Engineer: A helical surface mixing alanines, histidines and charged side chains, with a strand alongside, asks a binder to cover nonpolar patches while satisfying polar groups. That is our site on a DUF3883 domain-containing protein from Streptomyces.

The target is: MPIPFNPDQPEDAPLDRSPGFTAEQVEGKKKPQRRRRGAGYISDPKKRKTIELHAEDHAVAHYEARGWTVEKLGKPYDLRCTRGTEERHVEVKGTTGAPTNVELTINEVLHARDKNNTVALYVVSDIKVDTHTDPYTASEGRVSHYPDWEPAEEDLRPRKYEYRLPDTTG

The starting nanobody, numbered sequentially, is: EVQLVESGGGLVQPGGSLRLSCTASGMISSLILMGWYRQAPGNQRELAATIFSDGSPYYADSVKGRFTISRDKNTVYLQMNSLKPEDTAVYYCHLYPSSSFPGKGNYWGQGTQVTVSS

Analyst: All structures here are computed, and changes in binding reflect a model's assessment of each interface, not measurements. Every substitution is in the nanobody, the residues it contacts are the target's, and each round is compared with the working design, the best so far.

Engineer: What does p.Ser29Tyr + p.Ile32Tyr do in CDR1? Ser29 grazes target Ser139, and Ile32 rests against Asp57 and His58.

Analyst: It gives a much poorer predicted binder, with no reliable placement. Two aromatic rings may crowd this loop.

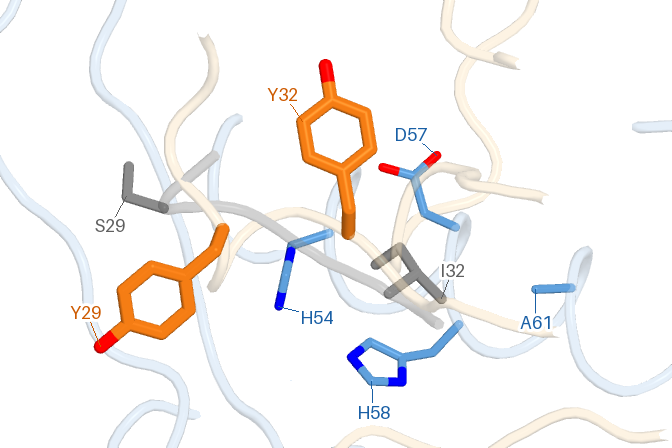
Substitutions p.Ser29Tyr + p.Ile32Tyr overlaid near target Asp57 and His58, with old side chains gray, new ones orange and target residues blue. Each close-up shows one of several predicted models, with close polar atoms joined by dashes; a bond that most other predictions lack is treated as absent in the text.

Engineer: And p.Ser30Lys + p.Leu31Ile? Ser30 hydrogen-bonds to the target's Ala138 backbone, while Leu31 has no lasting contact.

Analyst: Expect a far weaker binder. Its position is uncertain, though long, charged lysine may fit poorly beside the strand.

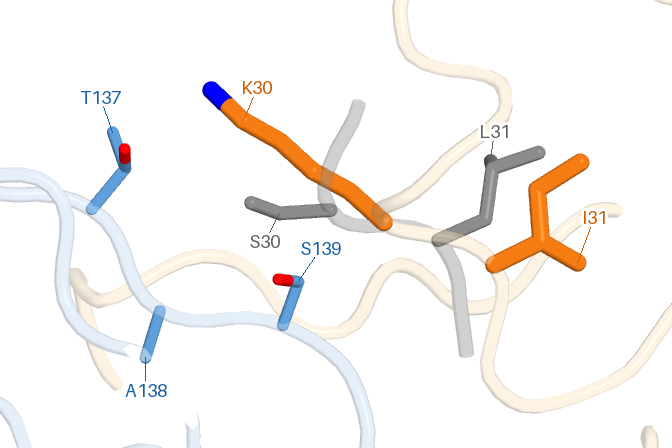
Substitutions p.Ser30Lys + p.Leu31Ile near target Thr137, Ala138 and Ser139.

Engineer: What about p.Leu31His + p.Tyr96Asp? Only Tyr96, in CDR3, has a steady contact, with target Ala61.

Analyst: The predicted binder is much poorer and has no settled orientation. Aspartate could be unwelcome between a nonpolar alanine and the target's acidic Asp57.

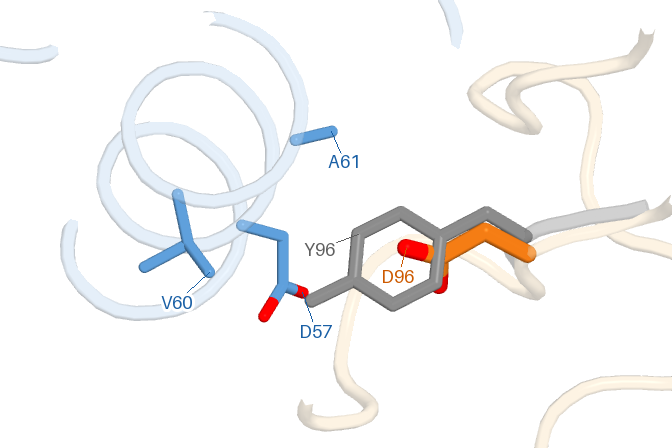
Substitution p.Tyr96Asp overlaid near target Asp57, Val60 and Ala61.

Engineer: Take p.Ser30Asn + p.Ser98Gln. Ser30 bonds to the target's strand, and CDR3's Ser98 hydrogen-bonds to His54 and Asp57.

Analyst: This is expected to be a far weaker binder, without dependable docking. Amides can hydrogen-bond too, but their extra reach may spoil the geometry.

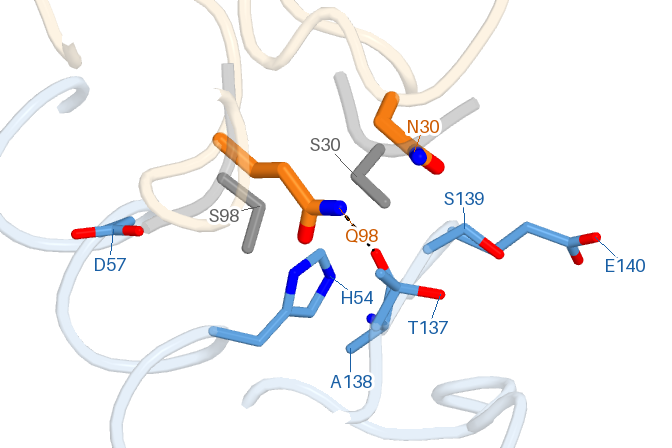
Substitutions p.Ser30Asn + p.Ser98Gln near target His54, Asp57 and Ala138.

Engineer: How does p.Tyr96Ile + p.Ser98Gln fare, altering the contacts with target Ala61, His54 and Asp57?

Analyst: It is a much poorer predicted binder that cannot be placed with confidence. Gln98 recurs, which makes it a suspect.

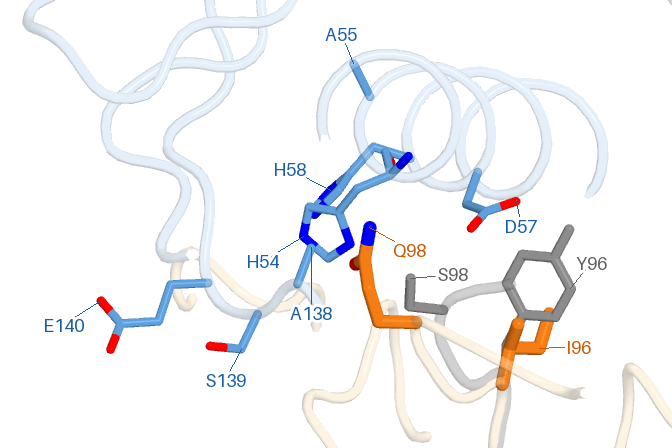
Substitutions p.Tyr96Ile + p.Ser98Gln overlaid near target His54, Asp57 and His58.

Engineer: And p.Tyr96Ile + p.Gly105Asn? Tyr96 lies against target Ala61, and CDR3's Gly105 has no regular partner.

Analyst: That is expected to be a much stronger binder, and it becomes the working design. Ile96 only brushes Ala61, and Asn105 makes no steady contact. Nanobody Phe101 now meets Thr137, while the hydrogen bonds from Ser30 to Ala138 and Ser98 to Asp57 disappear. CDR3 may settle differently, but the contacts explain little and neither substitution earns sole credit.

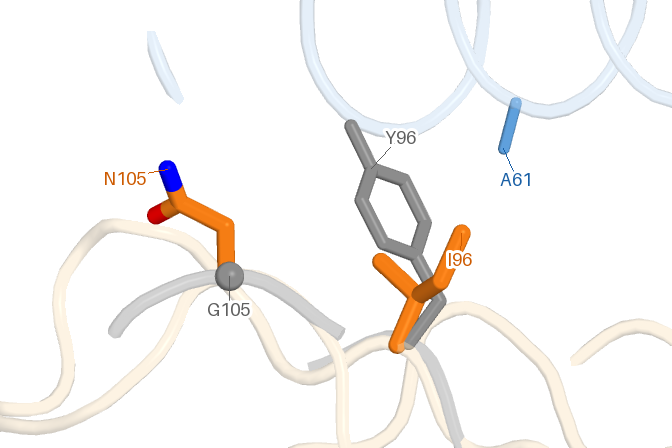
Substitutions p.Tyr96Ile + p.Gly105Asn with target Ala61, the old binder overlaid on the new pose.

Engineer: What of p.Tyr59Val + p.Ser99Phe? CDR2's Tyr59 has no stable contact, whereas CDR3's Ser99 hydrogen-bonds to target Asp57 through backbone and side chain.

Analyst: A far poorer predicted binder results, its placement unresolved. Phenylalanine offers the carboxylate no hydroxyl, a plausible cost.

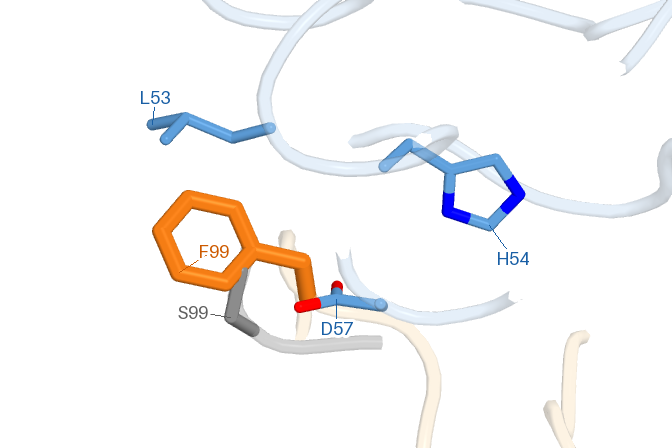
Substitution p.Ser99Phe overlaid near target Leu53, His54 and Asp57.

Engineer: Consider p.Ile32Met + p.Phe101Tyr. Ile32 covers target Asp57 and His58, and Phe101 covers Thr137.

Analyst: It is expected to be a much weaker binder. The nanobody docks differently, with Met32 against His58 and Ala61, and Tyr101 against Pro135 and Thr137. Flexible methionine may not hold the position that branched isoleucine does.

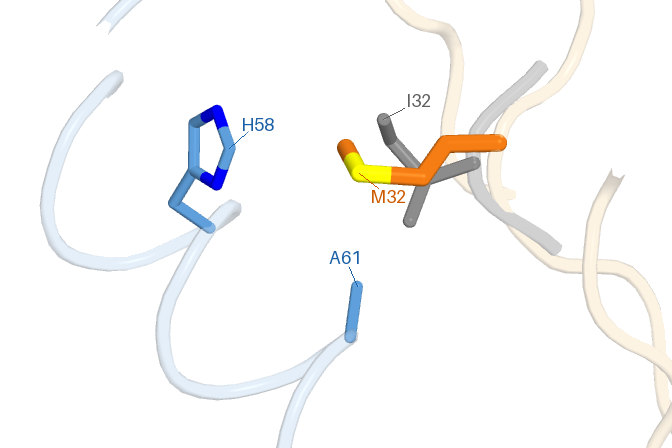
Substitution p.Ile32Met with target His58 and Ala61, the old binder overlaid on the new pose.

Engineer: And p.Ser100Met + p.Phe101Leu? Both original residues touch target Thr137, and Ser100 hydrogen-bonds to the Ala138 backbone.

Analyst: The predicted binder is far poorer, with no trustworthy arrangement. Losing both a hydroxyl and a ring may loosen the hold on the strand.

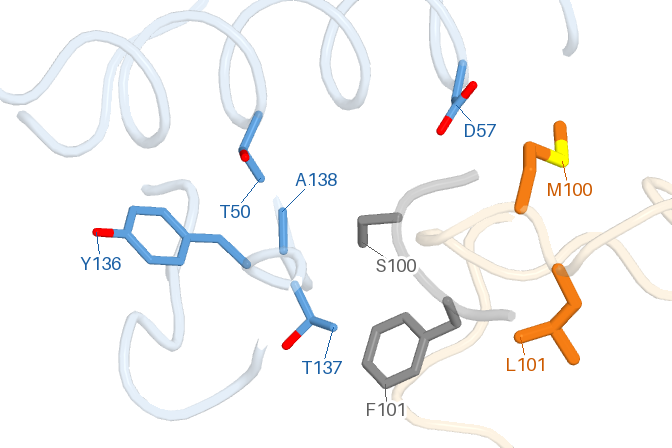
Substitutions p.Ser100Met + p.Phe101Leu overlaid near target Thr137 and Ala138.

Engineer: What happens with p.Ile32Asp + p.Ser99Arg, where both original residues contact target Asp57?

Analyst: We get a much poorer predicted binder, and its docking is unclear. Asp32 could repel Asp57, and arginine is far bulkier than serine.

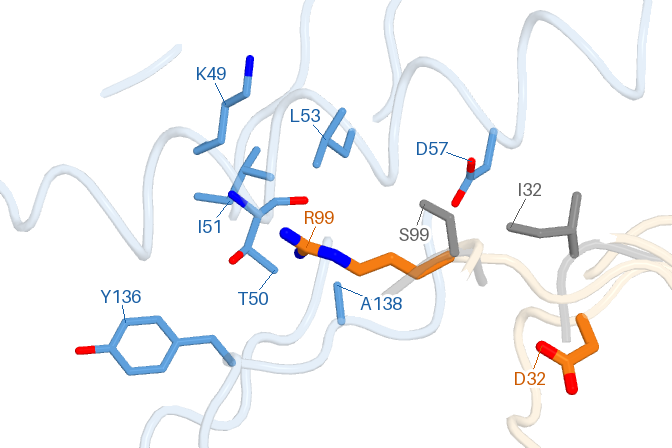
Substitutions p.Ile32Asp + p.Ser99Arg overlaid near target Leu53 and Asp57.

Engineer: How about p.Ser30Gly + p.Phe101Tyr? Ser30 now just skims target Ser139, and Phe101 leans on Thr137.

Analyst: This is a better predicted binder and the new working design. Gly30 lightly touches Ala138 and Ser139, and Tyr101 keeps the Thr137 contact. Glycine may ease the approach to the strand, though the contacts hardly change. Tyr101 is tolerated here, casting more suspicion on Met32 earlier.

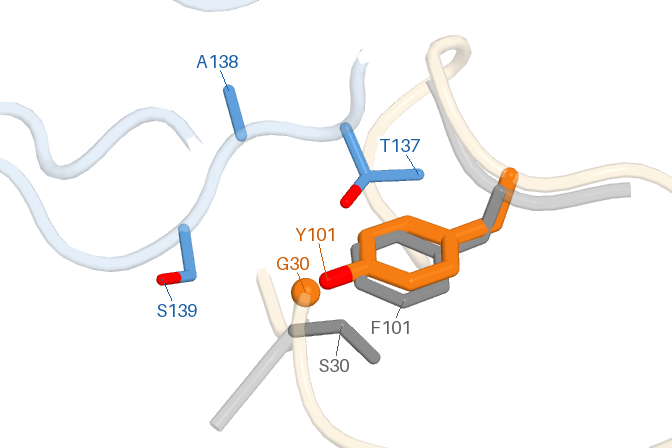
Substitutions p.Ser30Gly + p.Phe101Tyr beside target Thr137, Ala138 and Ser139.

Engineer: And p.Ile96Tyr + p.Ser99Arg? Ile96 is marginally in contact with target Ala61, and Ser99 bonds to Asp57.

Analyst: Expect a much weaker binder. Tyr96 meets Asp57 and Ala61, and nanobody Leu33 regains Ala61. Arg99 lies along Leu53 and Asp57, keeps the backbone hydrogen bond, and forms salt bridges with Glu56 and Asp57, but approaches the target's positive Lys72. That repulsion or the restored tyrosine may outweigh the gains, so added contacts need not help.

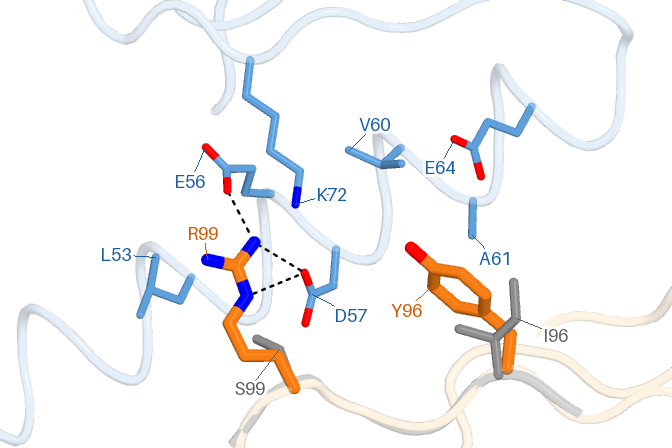
Substitutions p.Ile96Tyr + p.Ser99Arg with target Glu56, Asp57, Ala61 and Lys72.

Engineer: What about p.Ser53Pro + p.Tyr101Leu? CDR2's Ser53 grazes target His58, Glu140 and Gly141, while Tyr101 sits on Thr137.

Analyst: It makes a far poorer predicted binder, with no convincing fit. Proline may distort CDR2, and leucine again removes the ring at 101.

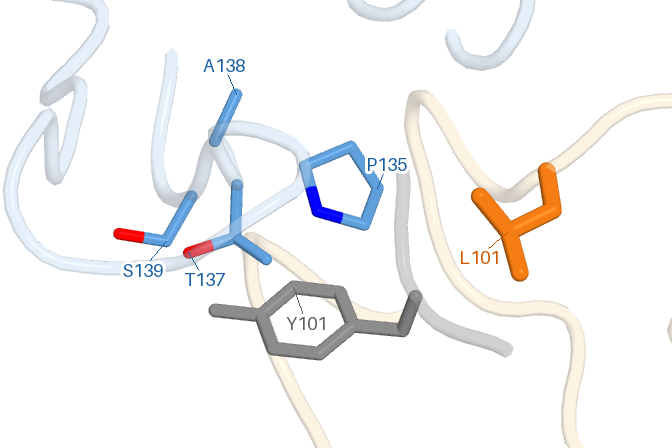
Substitution p.Tyr101Leu overlaid near target Pro135 and Thr137.

Engineer: Take p.Ile32Met + p.Tyr58Gly. Ile32 adjoins target Asp57 and His58, and CDR2's Tyr58 covers Ala65 and Arg66.

Analyst: That is expected to be a far weaker binder, and its location is doubtful. Besides repeating Met32, it strips away a broad ring that glycine cannot replace.

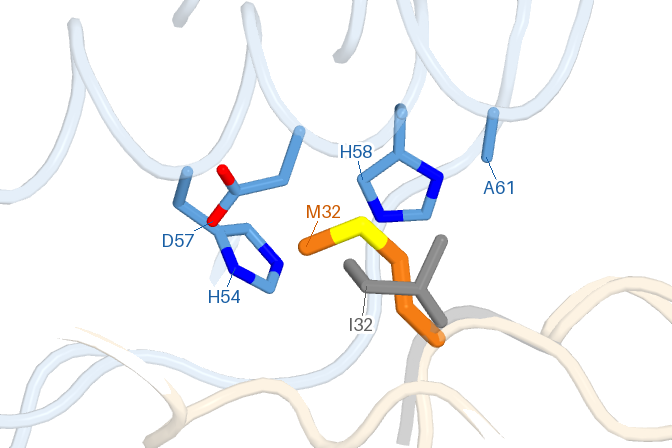
Substitution p.Ile32Met overlaid near target Asp57, His58 and Ala61.

Engineer: And p.Ser99Ile + p.Ser100Gly, at the serines bonded to target Asp57 and Ala138?

Analyst: The predicted binder is much poorer and finds no definite position. Removing both hydroxyls probably leaves CDR3 poorly anchored.

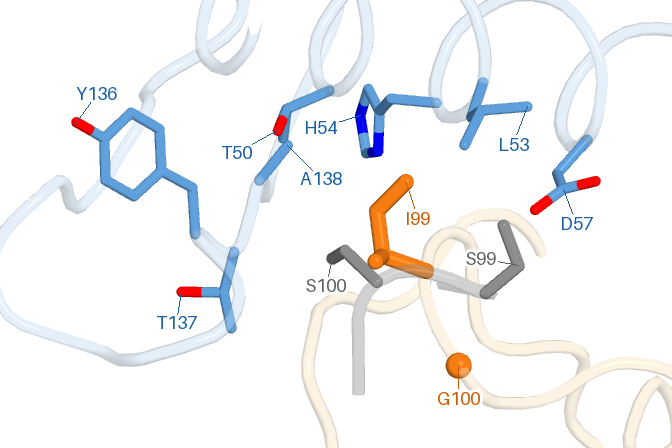
Substitutions p.Ser99Ile + p.Ser100Gly near target Asp57, Thr137 and Ala138.

Engineer: What does p.Tyr58Phe + p.Ser100Tyr do? Tyr58 meets target Ala65 and Arg66, and Ser100 meets Thr137 and Ala138.

Analyst: It yields a far poorer predicted binder, without a reliable orientation. Tyrosine may be too large between helix and strand, though the hydroxyl lost at 58 could also matter.

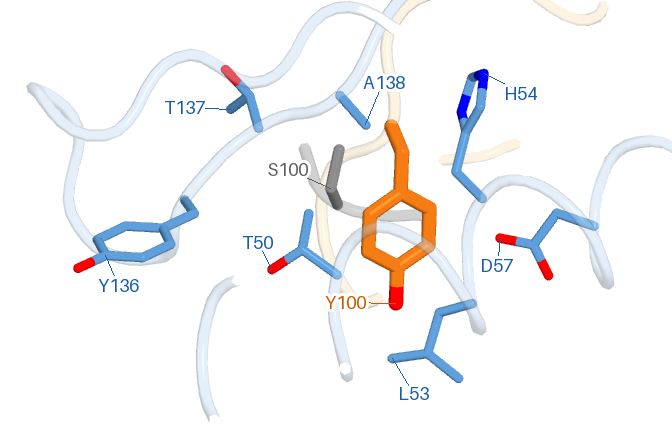
Substitution p.Ser100Tyr near target Thr50, His54, Thr137 and Ala138.

Engineer: How does p.Pro97Leu + p.Ser100Thr fare? CDR3's Pro97 has no persistent contact, while Ser100 touches target Thr137 and bonds to Ala138.

Analyst: It is expected to be a stronger binder and takes over as the working design. Thr100 retains both interactions and also nestles against Thr50, Leu53 and His54. Its added methyl plausibly fills space while the hydroxyl is preserved. Leu97 has no steady contact but might contribute through loop shape.

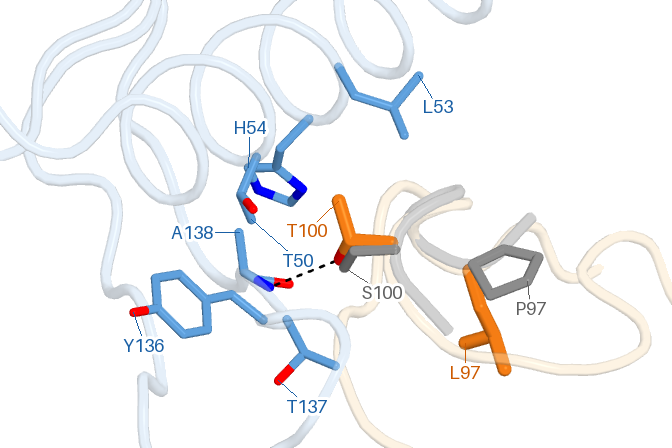
Substitutions p.Pro97Leu + p.Ser100Thr with target Thr50, Leu53, His54, Thr137 and Ala138.

Engineer: And p.Gly30Leu + p.Ser99Lys? Gly30 brushes target Ala138 and Ser139, and Ser99 bonds to Asp57.

Analyst: This is a much poorer predicted binder, with uncertain docking. Both positions may lack room, even for a lysine whose charge complements Asp57.

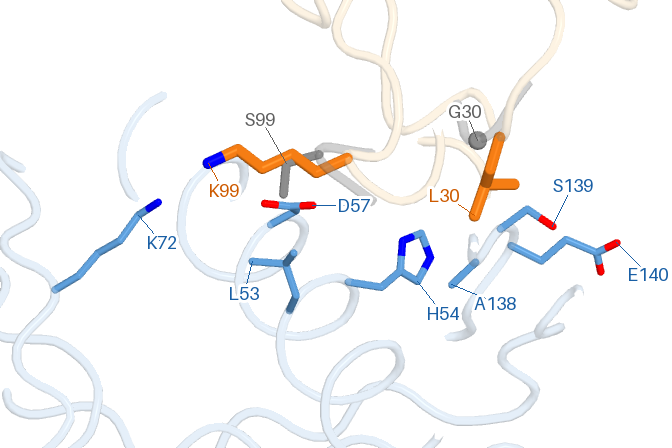
Substitutions p.Gly30Leu + p.Ser99Lys overlaid near target Asp57, Lys72, Ala138 and Ser139.

Engineer: Which design is best overall?

Analyst: The one carrying p.Ser30Gly + p.Tyr96Ile + p.Pro97Leu + p.Ser100Thr + p.Phe101Tyr + p.Gly105Asn. It is expected to be a much stronger binder than the start, and its interface is confidently modelled.

Its sequence is: EVQLVESGGGLVQPGGSLRLSCTASGMISGLILMGWYRQAPGNQRELAATIFSDGSPYYADSVKGRFTISRDKNTVYLQMNSLKPEDTAVYYCHLILSSTYPGKNNYWGQGTQVTVSS

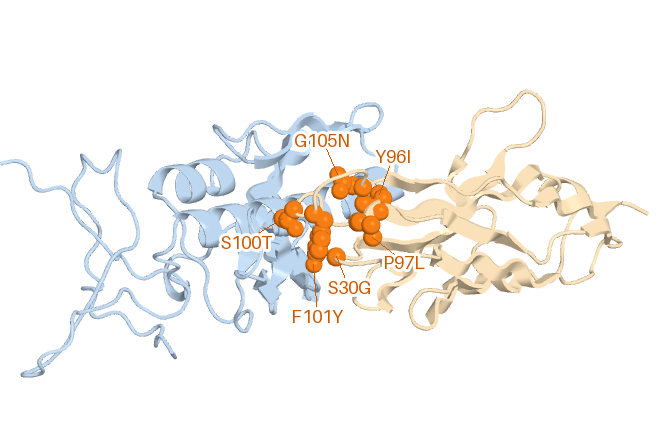
The final complex, with the target pale blue, the binder pale orange and side chains that differ from the start as orange spheres.

Engineer: So what does this target want from a binder?

Analyst: The predictions favor small hydroxyl side chains in CDR3: Ser98 for target His54, Ser99 for Asp57, and Thr100 bonding to the Ala138 backbone while filling the space by Thr50, Leu53 and His54. An aromatic ring at 101 suits Thr137. Along the helix, nanobody Ile32 covers Asp57 and His58, Phe52 covers Ala61 and His62, framework Leu47 meets Ala65, and Tyr58 spans Ala65 and Arg66. The favored design also has glycine at 30, isoleucine at 96, leucine at 97 and asparagine at 105, with little or no direct contact.

The predictions disfavor bulk at 30 and 98 through 100, positive charge at 99, aspartate at 32 or 96, and replacing Ile32 or losing the ring at 101. Because substitutions come in pairs, each single-position preference remains an inference.